Target, a bacterial pyrimidine/purine nucleoside phosphorylase: MDFTNATIIKKANVYFDGKVSSRTVVLPSGERKTLGFMMPGEYVFGTDAPELMELLAGQAEVRLKEEDPPKTYREGDTFSVPGKSSYSIRAITCLDYCCSYL
Starting binder, an antibody Fv made of a heavy-chain and a light-chain variable domain: VH: QVQLVQSGAEVKKPGSSVKVSCKASGGDLSDFPIGWVRQAPGQGLEWVGSVDAFFDTRNYARKFQGRVTITADKSSNIAYMELTSLRFEDTAVYYCARIVEYATRSGDRQSTSYMRVWGQGTTVTVSS VL: QSALTQPPSASGSPGQSVTISCTGTYNDILSYAPISWYQQHAGKVPKLMIFEDSLRRSGVPDRFSGSKSGNTASLTVSGLQAEDEADYYCSSSAYGTSHFVFGGGTKLTVL

Here is the predicted structure of the unmutated complex.
């Protein structure tokens, strides 16, 4: 699903020396999202607000708690992360994703 | 689930070299950096250096610059730390550890690091 | 010299709370960089307890808490138990690096 009439923040968000990058888009409603890309690798992200992750391409293994077995997600899948928390994600392939901040 | 298993204890003479191995399982060395930390008897933890196999980069603590070489062999999934020109004060337990990189999406914060998984340690004794 | 200064020892009785401090020795590094805390029982490998100043590693009891104000970080262990007797190290890695510094360690004794 494409976004229309969105404000695109030109400066990229860059993490892990460039292994992960994203751009912020703001919808007409004021809703904020980031459109991102991850190189293969294993990353830990913390959350302030709750997040909804949507995989647009690729495959990943995700753990919301360190002790959990990993769950595999692929193109079209989503997963939610509570606010004030963290999760690990292993990009099995390069990932294309949309993150919504709730 | 990542585990790090190190090579066995070593007894070395002053002036010689030691090479400690750290084999990763349950994860791939291309996915995370490996750090090395040592602990002399009765002393605290001391940073030695690290390797990031993805970028093929190395960082060494200034104290060890010129004497330490840290490498990673992606094909065998083994990291190595070699320390040369050994002295009595190099007697220590040498640990490898998986470095975890952490970020939040606030936009103001760059990646930070901590060591989540540790190897069992390798005792290196330097004596004549 | 450790780049982070900790008291060499601390003690408390079962059920009490103990706070261990960690301060940048040569500069105000902790005003700008996050702190981690490691626990090490005698003869064992270090274990990560707290990262990003105050986030507990999954599985760490909530009686362990971390905080930071300016160049000083604190680890508080409430409801002390015998198994909390161990050495505790603070550590920091500046944003954008994999270079670590450690405190000298604090030996916590449970009386």

The site on the target is a patch of strands edged by loops. Its strands supply aromatic residues (Y15, Y43, F45, Y87, Y97, Y101), the basic residues K19, R32 and R90, and the acidic residues E42 and E51. The loops add F16, D17, M39, P40, D48, E66 and E67. A binder here therefore meets greasy rings and charges of both signs within a small area.

In the starting design, the heavy chain makes most of the contacts. In CDR-H2, heavy-chain D52 forms a salt bridge with target K19, and heavy-chain F54 and F55 pack nearby. CDR-H3 lies along target residues 43 to 48: heavy-chain E101 and A103 make backbone-to-backbone hydrogen bonds with it, and heavy-chain R105 reaches target E51 and the surrounding tyrosines. The light chain contributes R57 and S58 of CDR-L2, close to target E66 and E67.

Every structure and every outcome described here is calculated, not measured. Residues are numbered sequentially along each chain, not by an antibody scheme. Each variant is compared with the reference, the best design so far, which at first is the starting design.

The first variant carries heavy-chain Y102W, and it scores below the reference. Heavy-chain Y102 sits in CDR-H3 and packs against target V44 and G46. The tryptophan has no reliably predicted position, so its contacts cannot be read. One possible reason is size: the larger ring system may not fit where tyrosine does. The reference stays as it was.

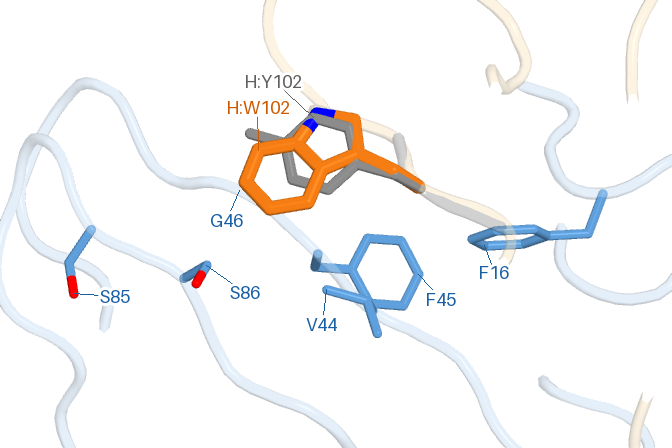
Heavy-chain Y102W, with the old side chain in gray, the new one in orange and target residues F16, V44, F45, G46, S85 and S86 in blue. Throughout, dashed lines are the polar contacts of just the one model drawn; the text follows the consensus of the predictions, so the two can differ.

The next variant joins heavy-chain E101V + light-chain S58L, and the pair is predicted to bind more weakly. Heavy-chain E101 packs on target F16, forms a salt bridge with target K19 and lies near target D17, which has the same charge. Light-chain S58 hydrogen-bonds to target E67. Neither new side chain is placed with confidence, and the two mutations come together, so the loss cannot be assigned to either. The reference is unchanged.

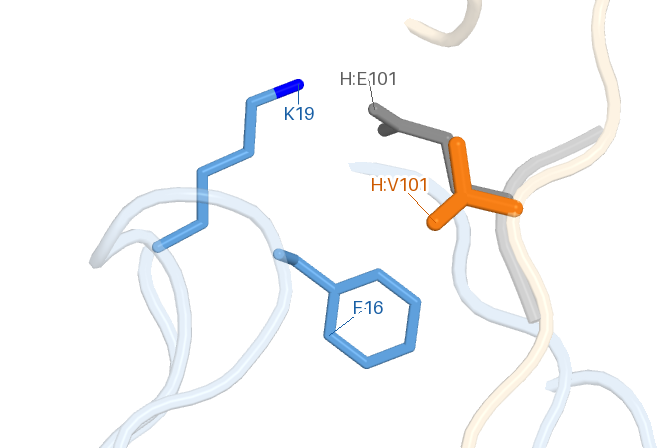
Heavy-chain E101V, shown with target residues F16 and K19.

Now take heavy-chain F55L, in CDR-H2: it scores above the reference. The phenylalanine packs on target D17 and K19, while the leucine keeps only the contact with K19. Fewer contacts go with a better prediction here, perhaps because a greasy ring gains little beside the charged D17. This variant becomes the new reference, with L55 in the heavy chain.

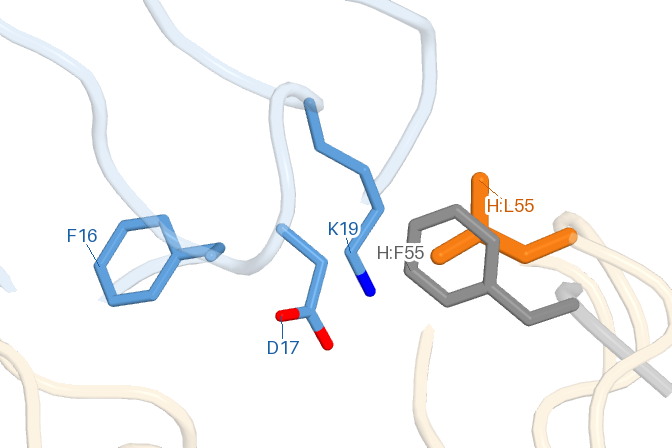
Heavy-chain F55L, shown with target residues F16, D17 and K19.

Heavy-chain T104N, in CDR-H3, is strongly favored by the calculation, with a large gain. Both side chains pack on target G46, but the asparagine also hydrogen-bonds to target D48. A likely reason is that its polar amide suits this acidic neighbor. Other contacts shift as well: heavy-chain R105 gains a hydrogen bond to target Y97, heavy-chain D31 now packs on target R90, and heavy-chain S106 trades a hydrogen bond to D48 for packing on it. N104 joins the reference.

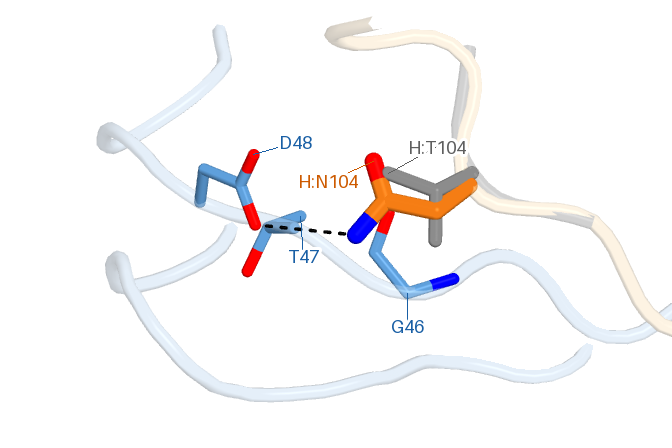
Heavy-chain T104N, shown with target residues G46, T47 and D48.

The pair heavy-chain Y102M + heavy-chain R116N is disfavored by the calculation. At position 102, the methionine still packs on target V44 and G46 and adds F45. At position 116, also in CDR-H3, arginine's packing on target E66 gives way to a hydrogen bond from asparagine. Local contacts thus look sound, but heavy-chain D31 loses its salt bridge with target R90 and its backbone pairing with target E42. That may explain the result, though not which mutation is responsible. The reference is kept.

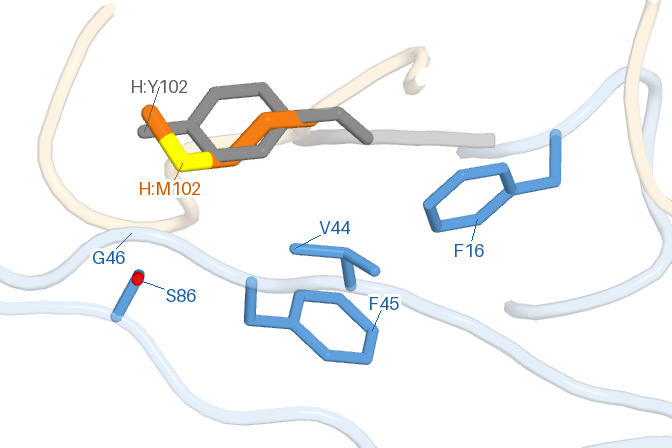
Heavy-chain Y102M, shown with target residues F16, V44, F45, G46 and S86.

With heavy-chain R105P, the variant is predicted to bind more weakly. Heavy-chain R105 is a many-sided contact in CDR-H3: it packs on target Y15 and F45, forms a salt bridge with target E51 and hydrogen-bonds to target Y87 and Y97. Proline keeps the packing and loses all the rest. It has neither the charge nor the polar groups to replace arginine, which probably accounts for the drop. The reference does not change.

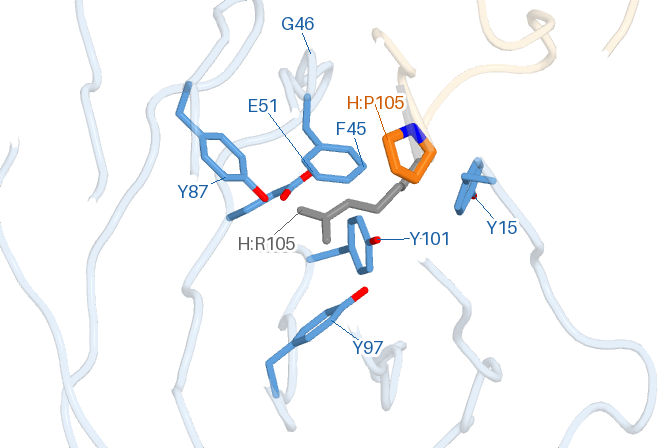
Heavy-chain R105P, shown with target residues Y15, F45, G46, E51, Y87, Y97 and Y101.

Light-chain T97V, in CDR-L3, is predicted to be harmless, level with the reference. The threonine hydrogen-bonds to target D17, and the valine, which has no polar group in its side chain, makes no steady contact with the target. The calculation apparently gives that hydrogen bond little weight. With no gain, the mutation is not carried forward.

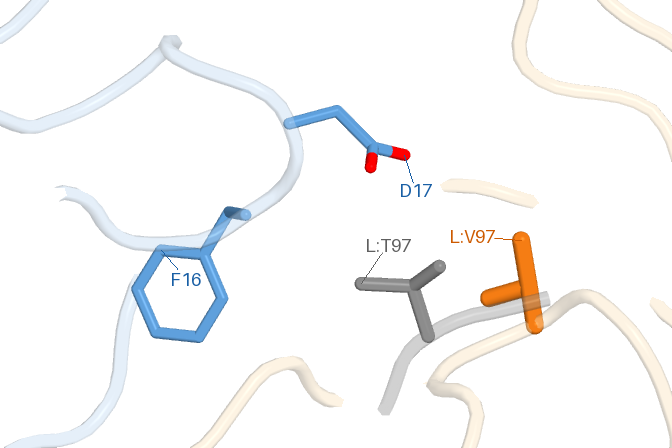
Light-chain T97V, shown with target residues F16 and D17.

Heavy-chain D52N, in CDR-H2, is predicted to be very harmful. Aspartate forms a salt bridge with target K19; asparagine, similar in size but uncharged, scarcely touches it. Losing the charge is the likeliest cause, although heavy-chain S106 also loses a hydrogen bond to target E51. The reference keeps D52.

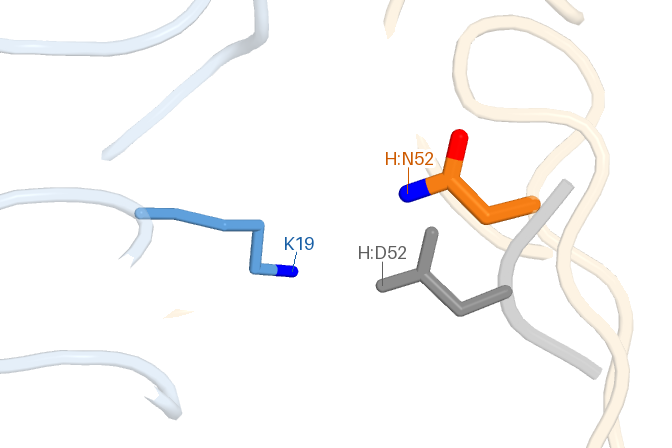
Heavy-chain D52N, shown with target residue K19.

Heavy-chain E101Y scores about level with the reference. The salt bridge with target K19 goes, but the tyrosine packs on K19 and target Y43, stays against target F16 and keeps the backbone pairing with target V44. The new packing plausibly makes up for the lost charge pair. The mutation is not adopted.

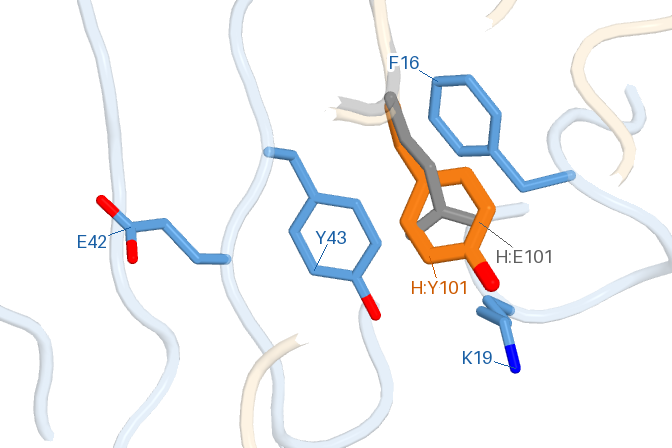
Heavy-chain E101Y, shown with target residues F16, K19, E42 and Y43.

In heavy-chain A103M, the calculation sees a large loss. Yet methionine repeats every contact of the alanine: packing on target Y15, F16 and F45, and backbone hydrogen bonds with target V44 and G46. The local contacts do not explain the result. Crowding by the longer side chain is a reasonable guess, and heavy-chain F54 does lose its packing on target P40. The reference stands.

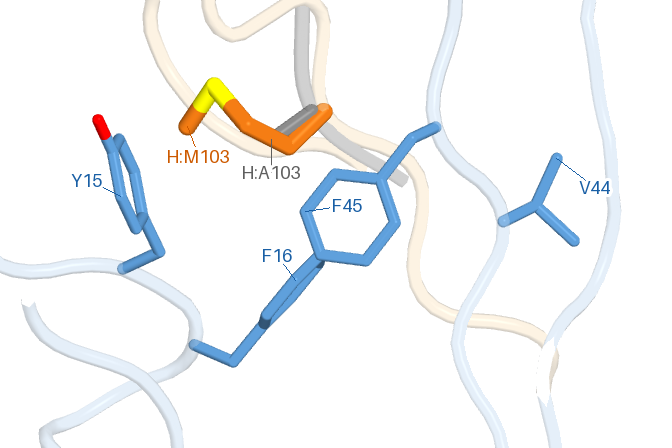
Heavy-chain A103M, shown with target residues Y15, F16, V44 and F45.

Heavy-chain S111L, also in CDR-H3, scores far below the reference. Serine packs on target F16, and leucine packs on both F16 and Y15, so the mutated position itself gains contact. The losses lie elsewhere: heavy-chain D31 leaves target R90, F54 leaves target P40, and S106 gives up its hydrogen bond to target E51. The bulkier residue may be disturbing how the loops settle. The reference remains in place.

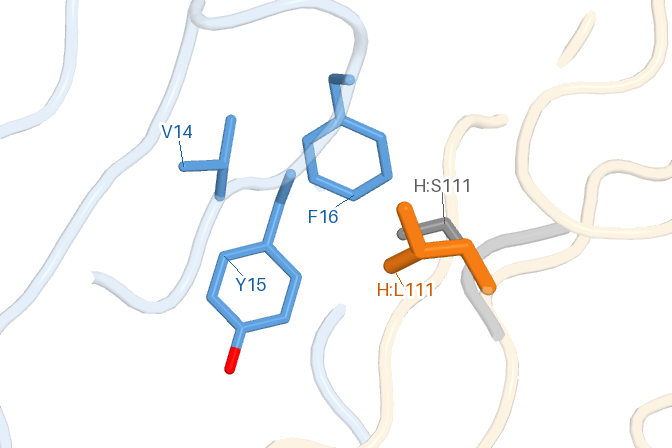
Heavy-chain S111L, shown with target residues V14, Y15 and F16.

The pair heavy-chain R116T + light-chain G96S is predicted to bind more tightly. Heavy-chain R116 packs on target E66, while threonine makes no steady contact with the target. Light-chain position 96, in CDR-L3, makes none before or after. The contacts do not explain this gain, and nothing separates the two mutations. Both enter the reference together.

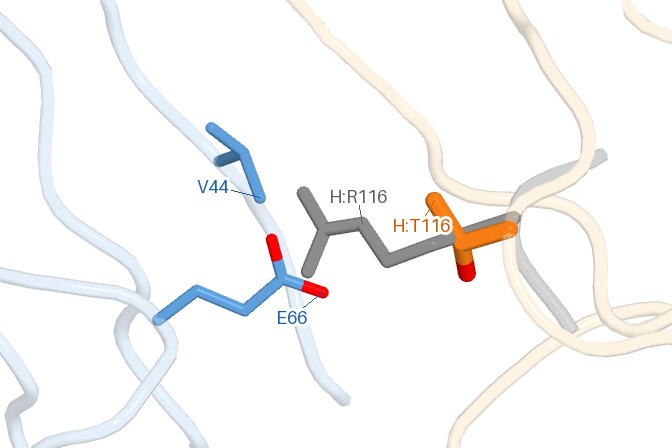
Heavy-chain R116T, shown with target residues V44 and E66.

Heavy-chain R105P, tried again in this updated reference, is again predicted to be harmful. The change in contacts is the same: packing on target Y15 and F45 survives, while the salt bridge with E51 and the hydrogen bonds to Y87 and Y97 disappear. The loss of charge and polarity remains the simplest explanation, now in two backgrounds. R105 stays in the reference.

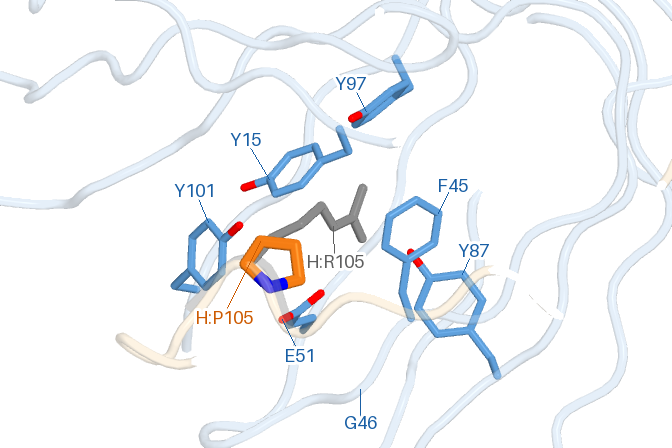
Heavy-chain R105P in the updated reference, shown with target residues Y15, F45, G46, E51, Y87, Y97 and Y101.

The pair heavy-chain L55Y + heavy-chain Y114H scores below the reference. Tyrosine at 55 packs on target K19 and M39 and hydrogen-bonds to the backbone of target P40, which is more than leucine manages. Heavy-chain Y114 barely meets target V44, and histidine there has no steady contact. Meanwhile, heavy-chain F54 loses target M39, heavy-chain D31 loses its packing on target G41, and light-chain S58 loses its hydrogen bond to target E67. These losses may outweigh the gains, but the two mutations cannot be told apart. The reference is retained.

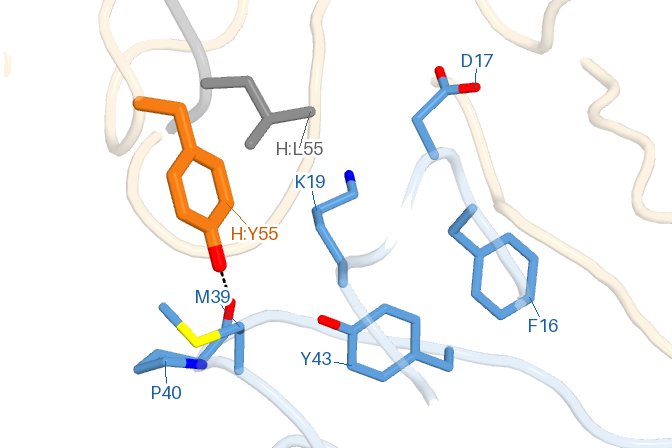
Heavy-chain L55Y, shown with target residues F16, D17, K19, M39, P40 and Y43.

Heavy-chain E101L is favored by the calculation. The leucine gives up the salt bridge with target K19, gains packing on target Y43, and keeps both its contact with target F16 and the backbone pairing with target V44. A greasy side chain plausibly suits these two aromatic neighbors, and heavy-chain D52 still pairs with K19. L101 enters the reference.

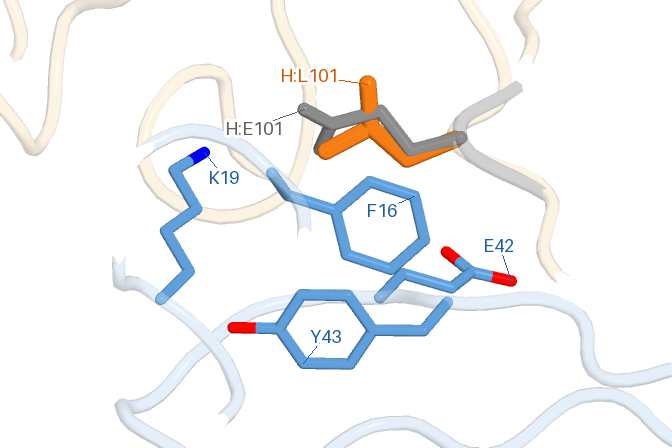
Heavy-chain E101L, shown with target residues F16, K19, E42 and Y43.

That reference is the overall best design, and it scores far above the starting one. It carries heavy-chain F55L + T104N + R116T + E101L and light-chain G96S.

Final design: VH: QVQLVQSGAEVKKPGSSVKVSCKASGGDLSDFPIGWVRQAPGQGLEWVGSVDAFLDTRNYARKFQGRVTITADKSSNIAYMELTSLRFEDTAVYYCARIVLYANRSGDRQSTSYMTVWGQGTTVTVSS VL: QSALTQPPSASGSPGQSVTISCTGTYNDILSYAPISWYQQHAGKVPKLMIFEDSLRRSGVPDRFSGSKSGNTASLTVSGLQAEDEADYYCSSSAYSTSHFVFGGGTKLTVL

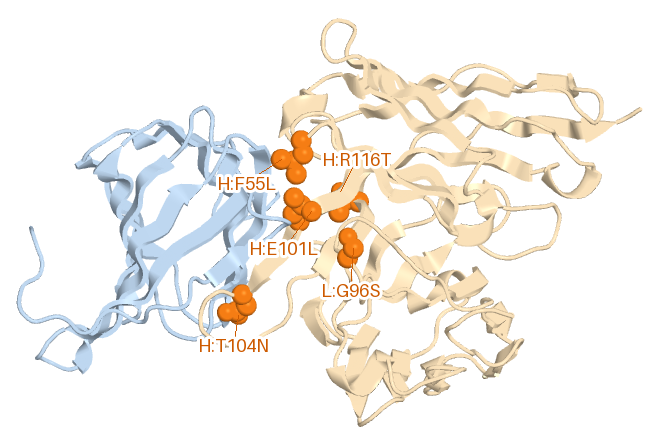
The whole final complex, with the target in pale blue, the binder in pale orange and the side chains that differ from the start as orange spheres.

What does this target want from a binder? The predictions favor a negative charge at heavy-chain 52 to meet target K19, and an arginine at heavy-chain 105 to meet target E51 and its tyrosines. They favor asparagine at heavy-chain 104, beside target D48. At heavy-chain 101, leucine does best: the salt bridge to K19 seems dispensable there, tyrosine is merely neutral, and valine was tried only alongside another mutation.

They also favor restraint in size. Small residues at heavy-chain 103 and 111 do far better than methionine and leucine, even though the larger side chains keep or add local contacts. Leucine beats phenylalanine at heavy-chain 55, and tyrosine there does no better in its one paired test. Tyrosine at heavy-chain 102 is worth keeping: tryptophan scores lower, as does methionine, though the latter came with a second mutation. The gain from heavy-chain R116T and light-chain G96S belongs to the pair until each is tested alone.

The things to avoid, then, are removing the charge at heavy-chain 52 or 105, and adding bulk at 103 or 111. A longer list of contacts is not by itself a better prediction.